The nanobody covers a surface built from strands, helices and connecting loops on a nuclear transport factor 2 family protein from Actinomycetes, where nonpolar side chains lie among several aspartates.

The target sequence: MTNHESVSLDAAESRFQDALRRNDLEELDGLLHENVRFVGPDGMTIDKATDLAAHRSGSLVFAEVFELQREVQVFDSVGVTRATLRLVGEAGGERLDADLAYTRTWQKLHDTWTIVAAHGSVVPRREQRHPS

The starting nanobody: QVQLVESGGGLVQPGGSLRLSCAASGIDVSVSIMGWYRQAPGKQRELVARSLNGYPINYADSVKGRFTISRDNDKSTVYLQMNSLKPEDTAVYYCNINIYFGSAGVNVESWGQGTQVTVSS

Here is the predicted structure of the unmutated complex.
Amino acid sequence: MTNHESVSLDAAESRFQDALRRNDLEELDGLLHENVRFVGPDGMTIDKATDLAAHRSGSLVFAEVFELQREVQVFDSVGVTRATLRLVGEAGGERLDADLAYTRTWQKLHDTWTIVAAHGSVVPRREQRHPS
Amino acid sequence: QVQLVESGGGLVQPGGSLRLSCAASGIDVSVSIMGWYRQAPGKQRELVARSLNGYPINYADSVKGRFTISRDNDKSTVYLQMNSLKPEDTAVYYCNINIYFGSAGVNVESWGQGTQVTVSS
């Protein structure tokens, strides 16, 4: 049971990352729970409609969404994915080139996984140490 | 490219009123966190008022009941109505906009160049 649901959640996580990479609003809409909430860097909470409209604006464009690491945990109908992604692109006309570590909480309902909460944090890149 | 232009500042006597405007381009203001900050000489920049989707969400205690933030999505403009102005409101006022891509964990932030408000007797 756990292995089967873990594989299915793995596929959902992969679909989500691909939807971000392609700015696929229909896929993002389908993978986000209607009541999902995101907490921003200033503590502000935004809802699904606001998140999708932000993506629709075209202010964030990825050239690369590359996964460095992933962990998946399934607790019956609740799942947690943790991933570190390398993001390259443009945000608001400025270069984006960063690694972010994510925690995503998922709910399974009627054999469909949707995200109910998520947060990402910028992390330093270990591979860029100064030689000295 | 996001650009913010403030206007509506000026010199006013105590008790007077001003309406600041912030015109935004290159970004969808209807989905943004928009705010007004101010900075007096020698002081740190401080939050004055902030809204999300046209709903006020924060006011500094020093301006509550006197200032009102609002938005006109049709004109991509956010406003700060300032009533009952006091000398301590003297500062450069800055418009700020954020778009938080919650599903991507990415924040886009932009600041205007500021508009001077001077309240003097």
């Amino acid at each position: 049971m756990t292995n089967h649901e873990s594989v299915s959640l793995d596929a959902a996580e992969s679909r989500f990352q691909d939807a971000l990479r392609r700015n696929d609003l229909e896929e993002l809409d389908g993978l986000l729970h209607e009541n999902v909430r995101f907490v921003g860097p200033d503590g502000m909470t935004i809802d699904k409609a606001t998140d999708l409209a932000a993506h629709r604006s075209g202010s964030l464009v990825f050239a690369e969404v590359f996964e460095l690491q992933r962990e998946v945990q399934v607790f019956d109908s609740v799942g947690v994915t943790r991933a570190t992604l390398r993001l390259v692109g443009e945000a608001g006309g400025e270069r984006l080139d960063a690694d972010l570590a994510y925690t995503r909480t998922w709910q399974k309902l009627h054999d469909t996984w949707t995200i109910v909460a998520a947060h990402g944090s910028v992390v330093p890149r270990r591979e860029q140490r100064h030689p000295s | 490219q996001v650009q913010l232009v403030e206007s509506g500042g000026g010199l006013v006597q105590p008790g007077g009123s001003l309406r600041l405007s912030c015109a935004a381009s290159g970004i969808d203001v209807s989905v943004s966190i928009m705010g007004w900050y101010r900075q007096a000489p020698g002081k740190q920049r401080e939050l004055v008022a902030r809204s999300l989707n046209g709903y006020p969400i924060n006011y500094a205690d020093s301006v509550k009941g006197r200032f009102t933030i609002s938005r006109d999505n049709d004109k991509s403009t956010v406003y700060l109505q300032m009533n009952s102005l006091k000398p301590e409101d003297t500062a450069v006022y800055y418009c700020n906009i954020n778009i938080y891509f919650g599903s991507a964990g990415v924040n886009v932030e932009s600041w205007g160049q500021g508009t001077q408000v001077t309240v003097s007797s």

Numbering runs sequentially along each chain, not by an antibody scheme. All structures and binding effects here are computed, and however plausible, none has been measured. Each round modifies the best design so far, called the reference, and replacements are always in the binder.

The first round tries Y100->W in CDR3, where the tyrosine rests on target V39, G40, P41 and I46. Affinity is expected to stay about the same. Tryptophan covers the same residues, so its larger ring seems to add little.

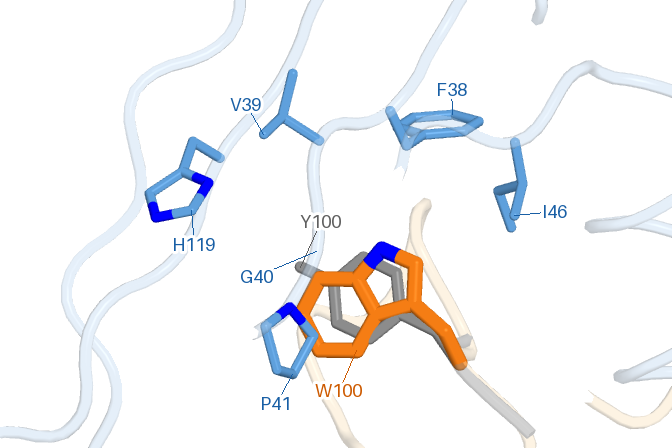
Y100->W beside target V39, G40, P41 and I46, with the old side chain gray, the new one orange and the target blue. Here and below, any dashes link polar atoms that lie close in one sampled model; the discussion ignores those that don't recur across predictions.

Round two makes I57->V in CDR2, shortening a side chain that touches target M44. This is expected to enhance affinity, and it becomes the reference. Valine makes no lasting contact, but binder Y55 now meets target I46 and hydrogen-bonds to D47. The smaller residue may let its neighbour settle.

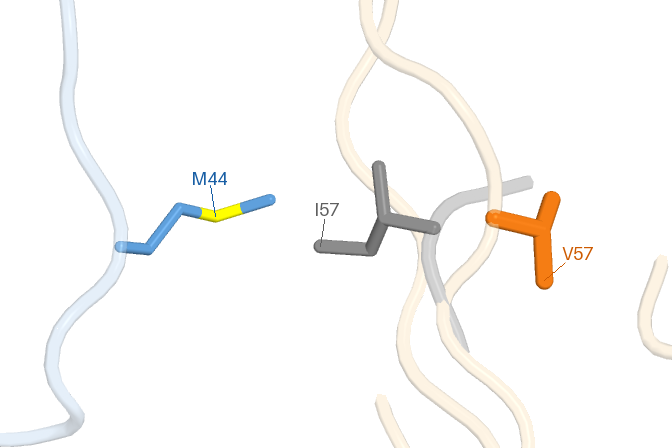
I57->V beside target M44.

Round three combines V31->Q, S103->D, A104->W and G105->L. In CDR1, V31 touches target A53 and A54. S103 sits against target F16, L32 and F38 and hydrogen-bonds to D51 and H55; the A104 backbone bonds to target Y102, which G105 grazes. The set is expected to hurt badly, and no reliable complex emerges. An aspartate facing target D51 is one suspect, added bulk another.

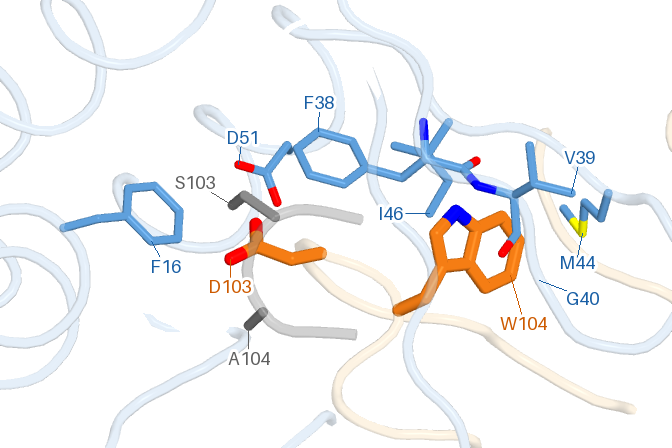
S103->D and A104->W near target F16, F38 and D51.

Round four pairs V57->P, at a position now clear of the target, with V106->Y, whose valine touches target L60. Together they are expected to help, and both carry forward. Proline makes no steady contact, while tyrosine reaches target A91, L96, L100 and V122. Binder A104 trades its hydrogen bond for contact with target L20, and the S103 backbone bonds to target R104. Wider nonpolar coverage could explain the gain, though proline may contribute.

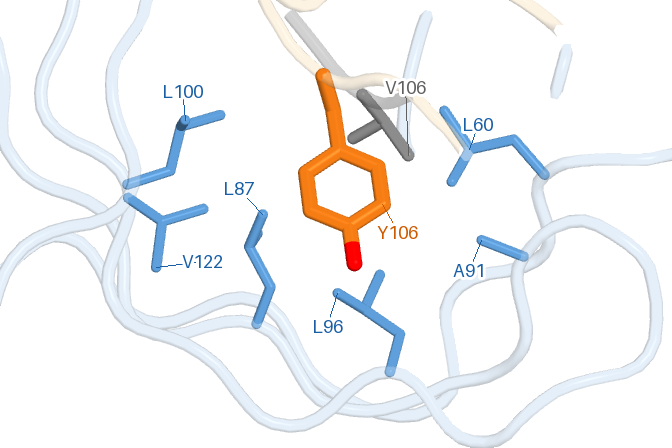
V106->Y among target L60, A91, L96, L100 and V122.

In round five, F101->H alters the ring lying on target A54, H55, S59 and L60, and N107->G removes a side chain from target P41. Little change in affinity is expected, so the reference stays. Histidine keeps most of the packing and hydrogen-bonds to target S59 and the A54 backbone, perhaps offsetting the contact glycine gives up.

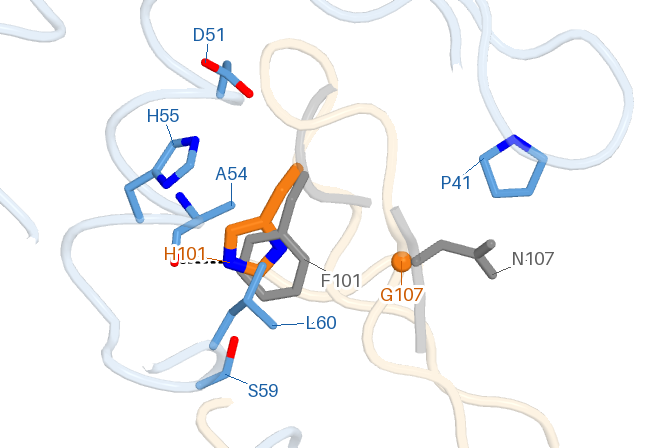
F101->H and N107->G near target P41, A54, H55, S59 and L60.

Round six brings D28->S, F101->Q, S103->V and V108->G. D28 only skims target S57 and S59, F101 and S103 sit as before, and V108 touches target A91 and G92. A large loss of affinity is expected, with no dependable binding pose. Valine lacks the hydroxyl that bonds to target D51 and H55, but the other replacements could share the blame.

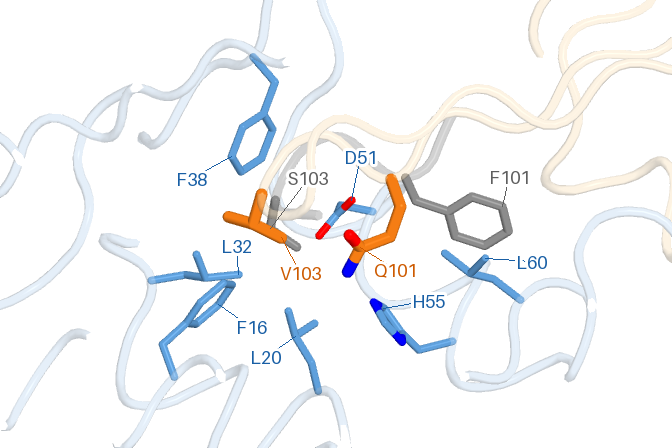
S103->V and F101->Q near target F38, D51, H55 and L60.

Round seven tests Y55->N, Y100->N, G102->D and S103->H. Y55 hydrogen-bonds to target D47 and T50, Y100 lies along target F38 to P41, and G102 and S103 both bond to target D51. This is expected to reduce affinity sharply. The binder cannot be placed with confidence, plausibly because both tyrosine rings go while the turn facing D51 gains bulk and negative charge.

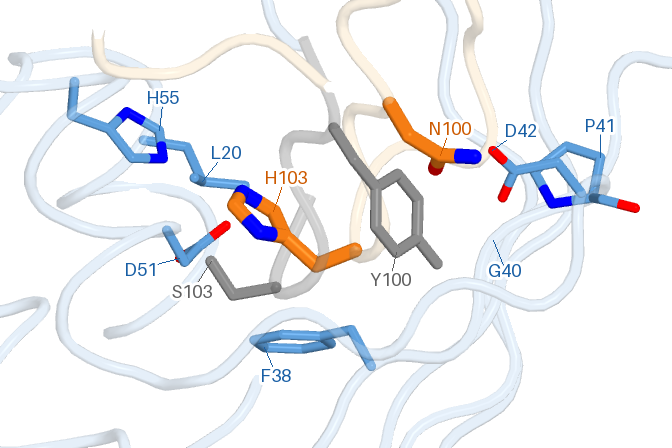
S103->H and Y100->N near target F38, P41, D51 and H55.

N107->Y stands alone in round eight, at the asparagine touching target P41. It is expected neither to help nor to hurt, and is set aside. Tyrosine lies on the same proline, suggesting a permissive position.

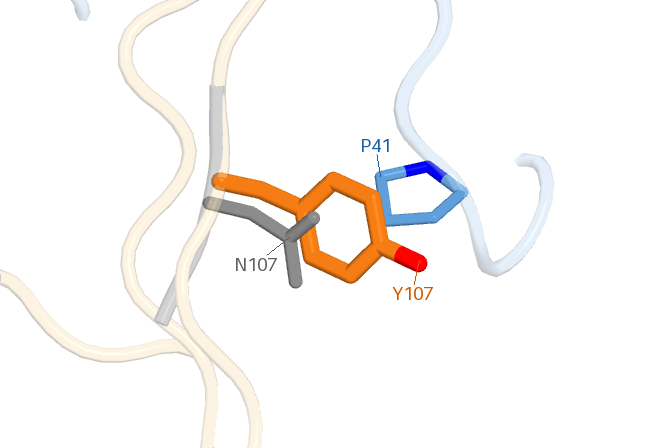
N107->Y beside target P41.

Round nine joins I33->V, at a CDR1 contact with target M44, to Y100->L, whose tyrosine both packs along target F38 to P41 and bonds to the V39 backbone. Expected affinity is essentially unchanged, and the reference holds. Valine still reaches M44, and leucine retains target G40, P41 and I46. Neither the ring nor its hydrogen bond appears essential.

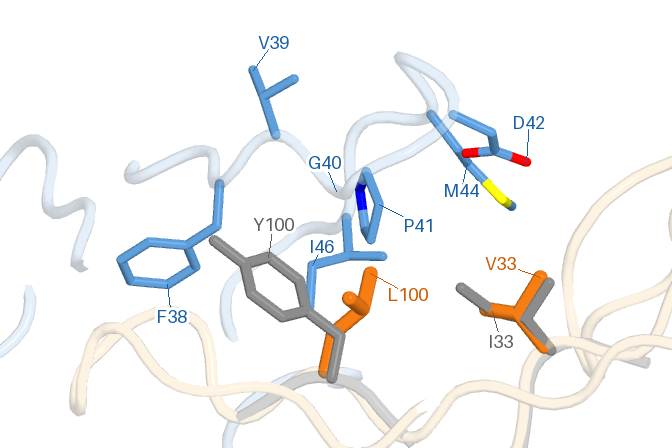
Y100->L and I33->V near target G40, P41, M44 and I46.

Round ten makes Y106->R, where the ring covers target A91, L96, L100 and V122. This single replacement is expected to hurt greatly. Arginine only brushes the patch, and binder Y55 loses target M44. A charged group is probably a poor partner for these nonpolar side chains.

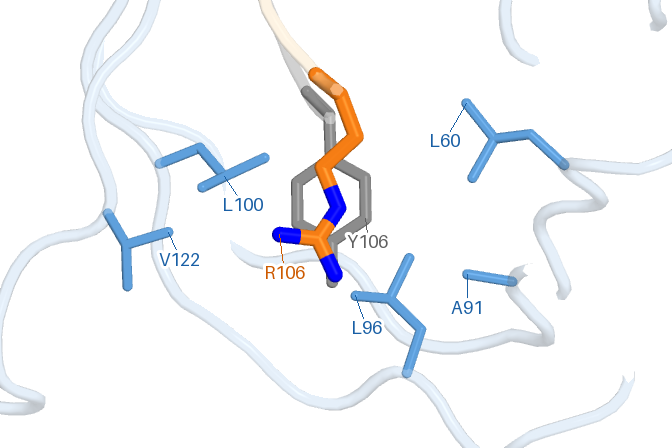
Y106->R among target A91, L96, L100 and V122.

Round eleven introduces R50->G, F101->L, G105->Y and V108->I. In CDR2, R50 forms a salt bridge with target D42; F101 lies against target H55 and L60, G105 skims target H119 to S121, and V108 meets target A91. Affinity is expected to fall steeply, and no credible complex forms. Losing the charge pair or crowding position 105 could each be responsible.

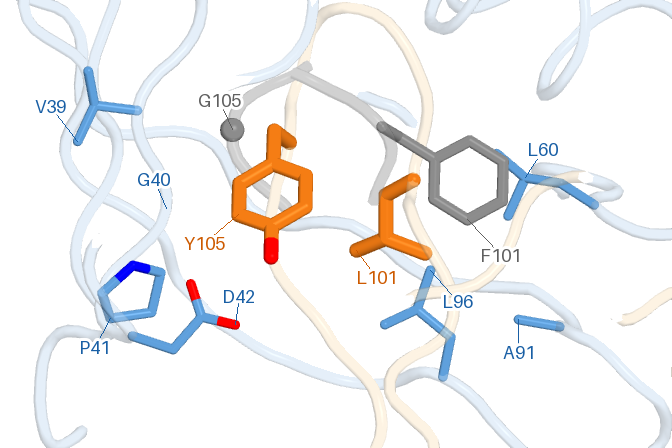
F101->L and G105->Y near target P41, D42, L60 and L96.

Round twelve couples F101->I with G102->H, replacing the ring on target A54, H55 and L60 and the glycine whose backbone bonds to target D51. The pair is expected to hurt severely. Without a trustworthy pose, lost ring packing and crowding near D51 remain only possibilities.

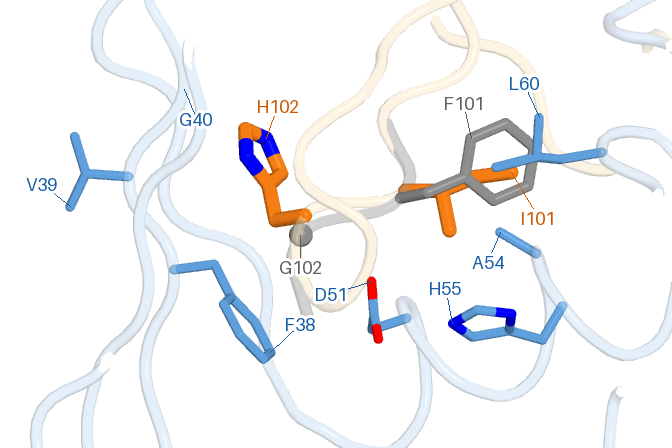
F101->I and G102->H near target F38, D51, H55 and L60.

In round thirteen, D28->L changes the residue skimming target S57 and S59, and G102->F changes that same glycine. A large reduction in affinity is expected. Leucine touches target S57, and phenylalanine keeps the D51 bond while reaching target F38, G40 and I46. Binder Y100, however, loses target F38 and V39, so the new ring may be taking space its neighbour uses.

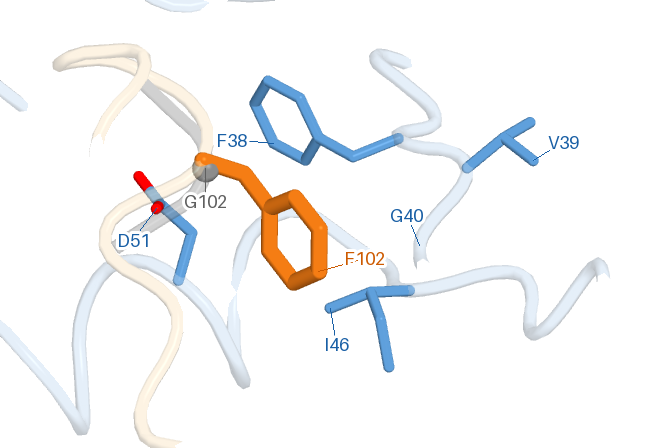
G102->F beside target F38, G40, I46 and D51.

Round fourteen combines R50->L, L52->V, F101->H and G102->P. R50 pairs with target D42, L52 touches target M44, F101 lies on target H55 and L60, and G102 bonds to target D51. These are expected to hurt. Valine keeps M44 and histidine sits as in round five, but leucine merely touches D42, and proline, lacking a backbone NH, packs against D51 without bonding. Those polar losses are a likely cost.

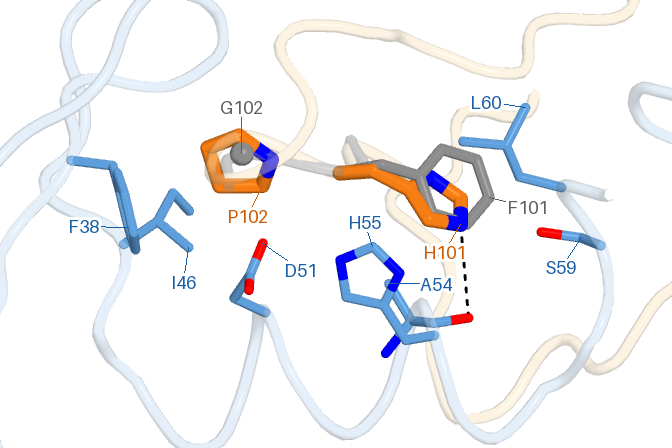
F101->H and G102->P near target F38, D51, A54 and H55.

Round fifteen tries F101->W on the site formed by target A54, H55, S59 and L60. No appreciable shift in affinity is expected, and phenylalanine stays. Tryptophan adds target A91 and a bond to the A54 backbone, so the site apparently has room for a larger ring without rewarding it.

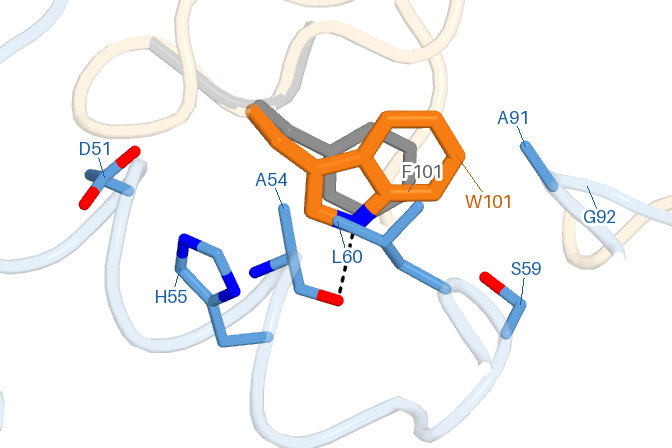
F101->W among target A54, H55, S59, L60 and A91.

Round sixteen pairs I33->M, on target M44, with F101->V at the same ring site. The combination is expected to reduce affinity. Methionine keeps M44, whereas valine holds only target H55 and L60. Thinner coverage at 101 is a plausible cause, though it is not isolated.

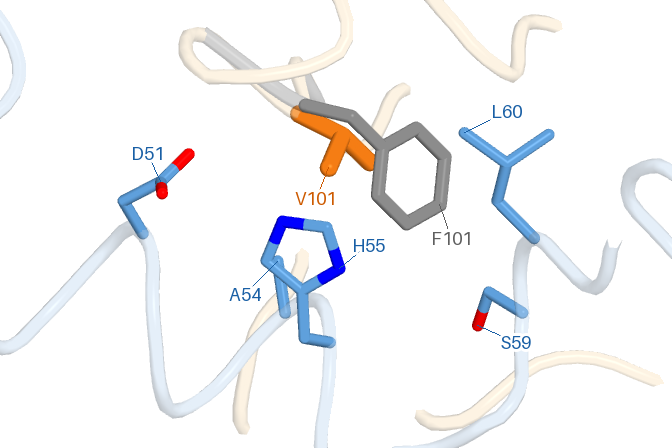
F101->V beside target A54, H55, S59 and L60.

Round seventeen makes I33->V, Y100->Q, Y106->I and N107->Y. The old residues touch, in turn, target M44, the F38 to P41 stretch, the patch around L96 and L100, and P41. Together these are expected to enhance affinity, and all enter the reference. V33 keeps M44; Q100 packs against target F38 and I46 and bonds to the G40 backbone; I106 meets target L60, F62 and L100; and Y107 spans target P41 and D42. Binder N98 also bonds to that aspartate. The replacements at 33 and 107 looked neutral earlier, which points to 100 and 106, or to the combination.

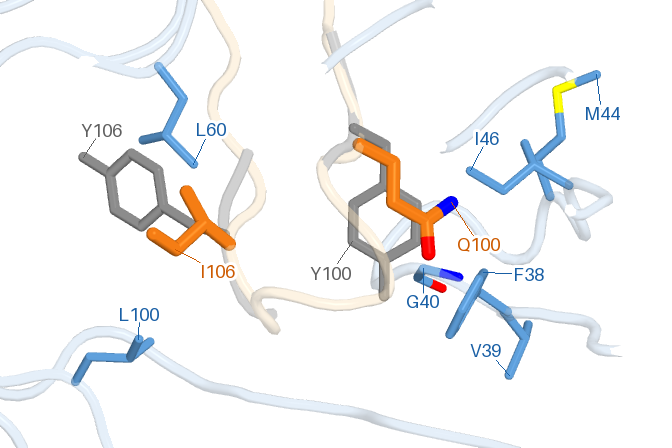
Y100->Q and Y106->I near target F38, G40, I46, L60 and L100.

Round eighteen tests V31->L, where valine touches target A53, A54 and S57, with S110->N, which grazes target E94. This is expected to hurt. Asparagine stays peripheral, leucine retains only A53, and binder R50 loses its salt bridge. The longer side chain may fit the helix poorly and shift the binder.

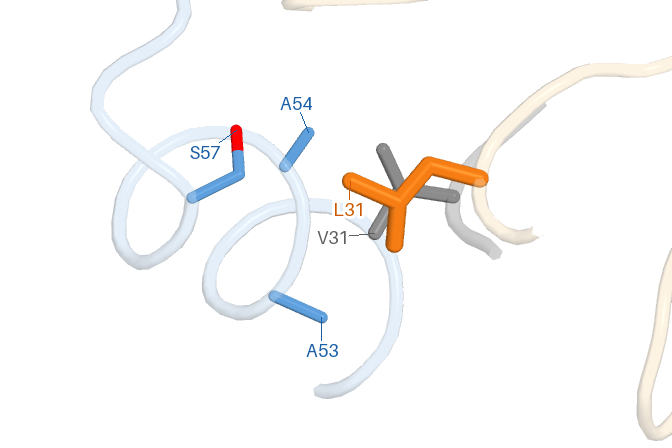
V31->L beside target A53, A54 and S57.

The best design comes from round seventeen. It carries I33->V, I57->P, Y100->Q, V106->I and N107->Y, has a confidently modelled interface, and is expected to bind far better than the start.

Its sequence: QVQLVESGGGLVQPGGSLRLSCAASGIDVSVSVMGWYRQAPGKQRELVARSLNGYPPNYADSVKGRFTISRDNDKSTVYLQMNSLKPEDTAVYYCNINIQFGSAGIYVESWGQGTQVTVSS

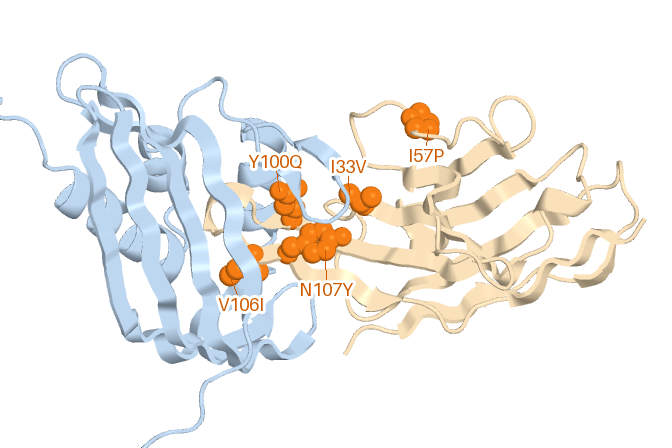
The final complex, with the target pale blue, the binder pale orange and side chains that differ from the start as orange spheres.

The predictions favor a binder that keeps G102 and S103 against target D51, with the serine also bonding to target H55. Every design altering either fares worse, although always alongside other replacements. They favor an aromatic ring at 101 over target A54, H55 and L60, and an uncharged, hydrophobic side chain at 106 near target L100. Around this core, the preferred arrangement has R50 pairing with target D42, Y55 bonding to target D47 and T50, valine at 31 against the target helix, and valine or proline at 57. Positions 100 and 107 accept varied side chains, with glutamine and tyrosine in the best combination. The predictions argue most directly against arginine at 106, and more tentatively against bulk or negative charge across 102 to 105, losing the ring at 101, or removing the arginine at 50.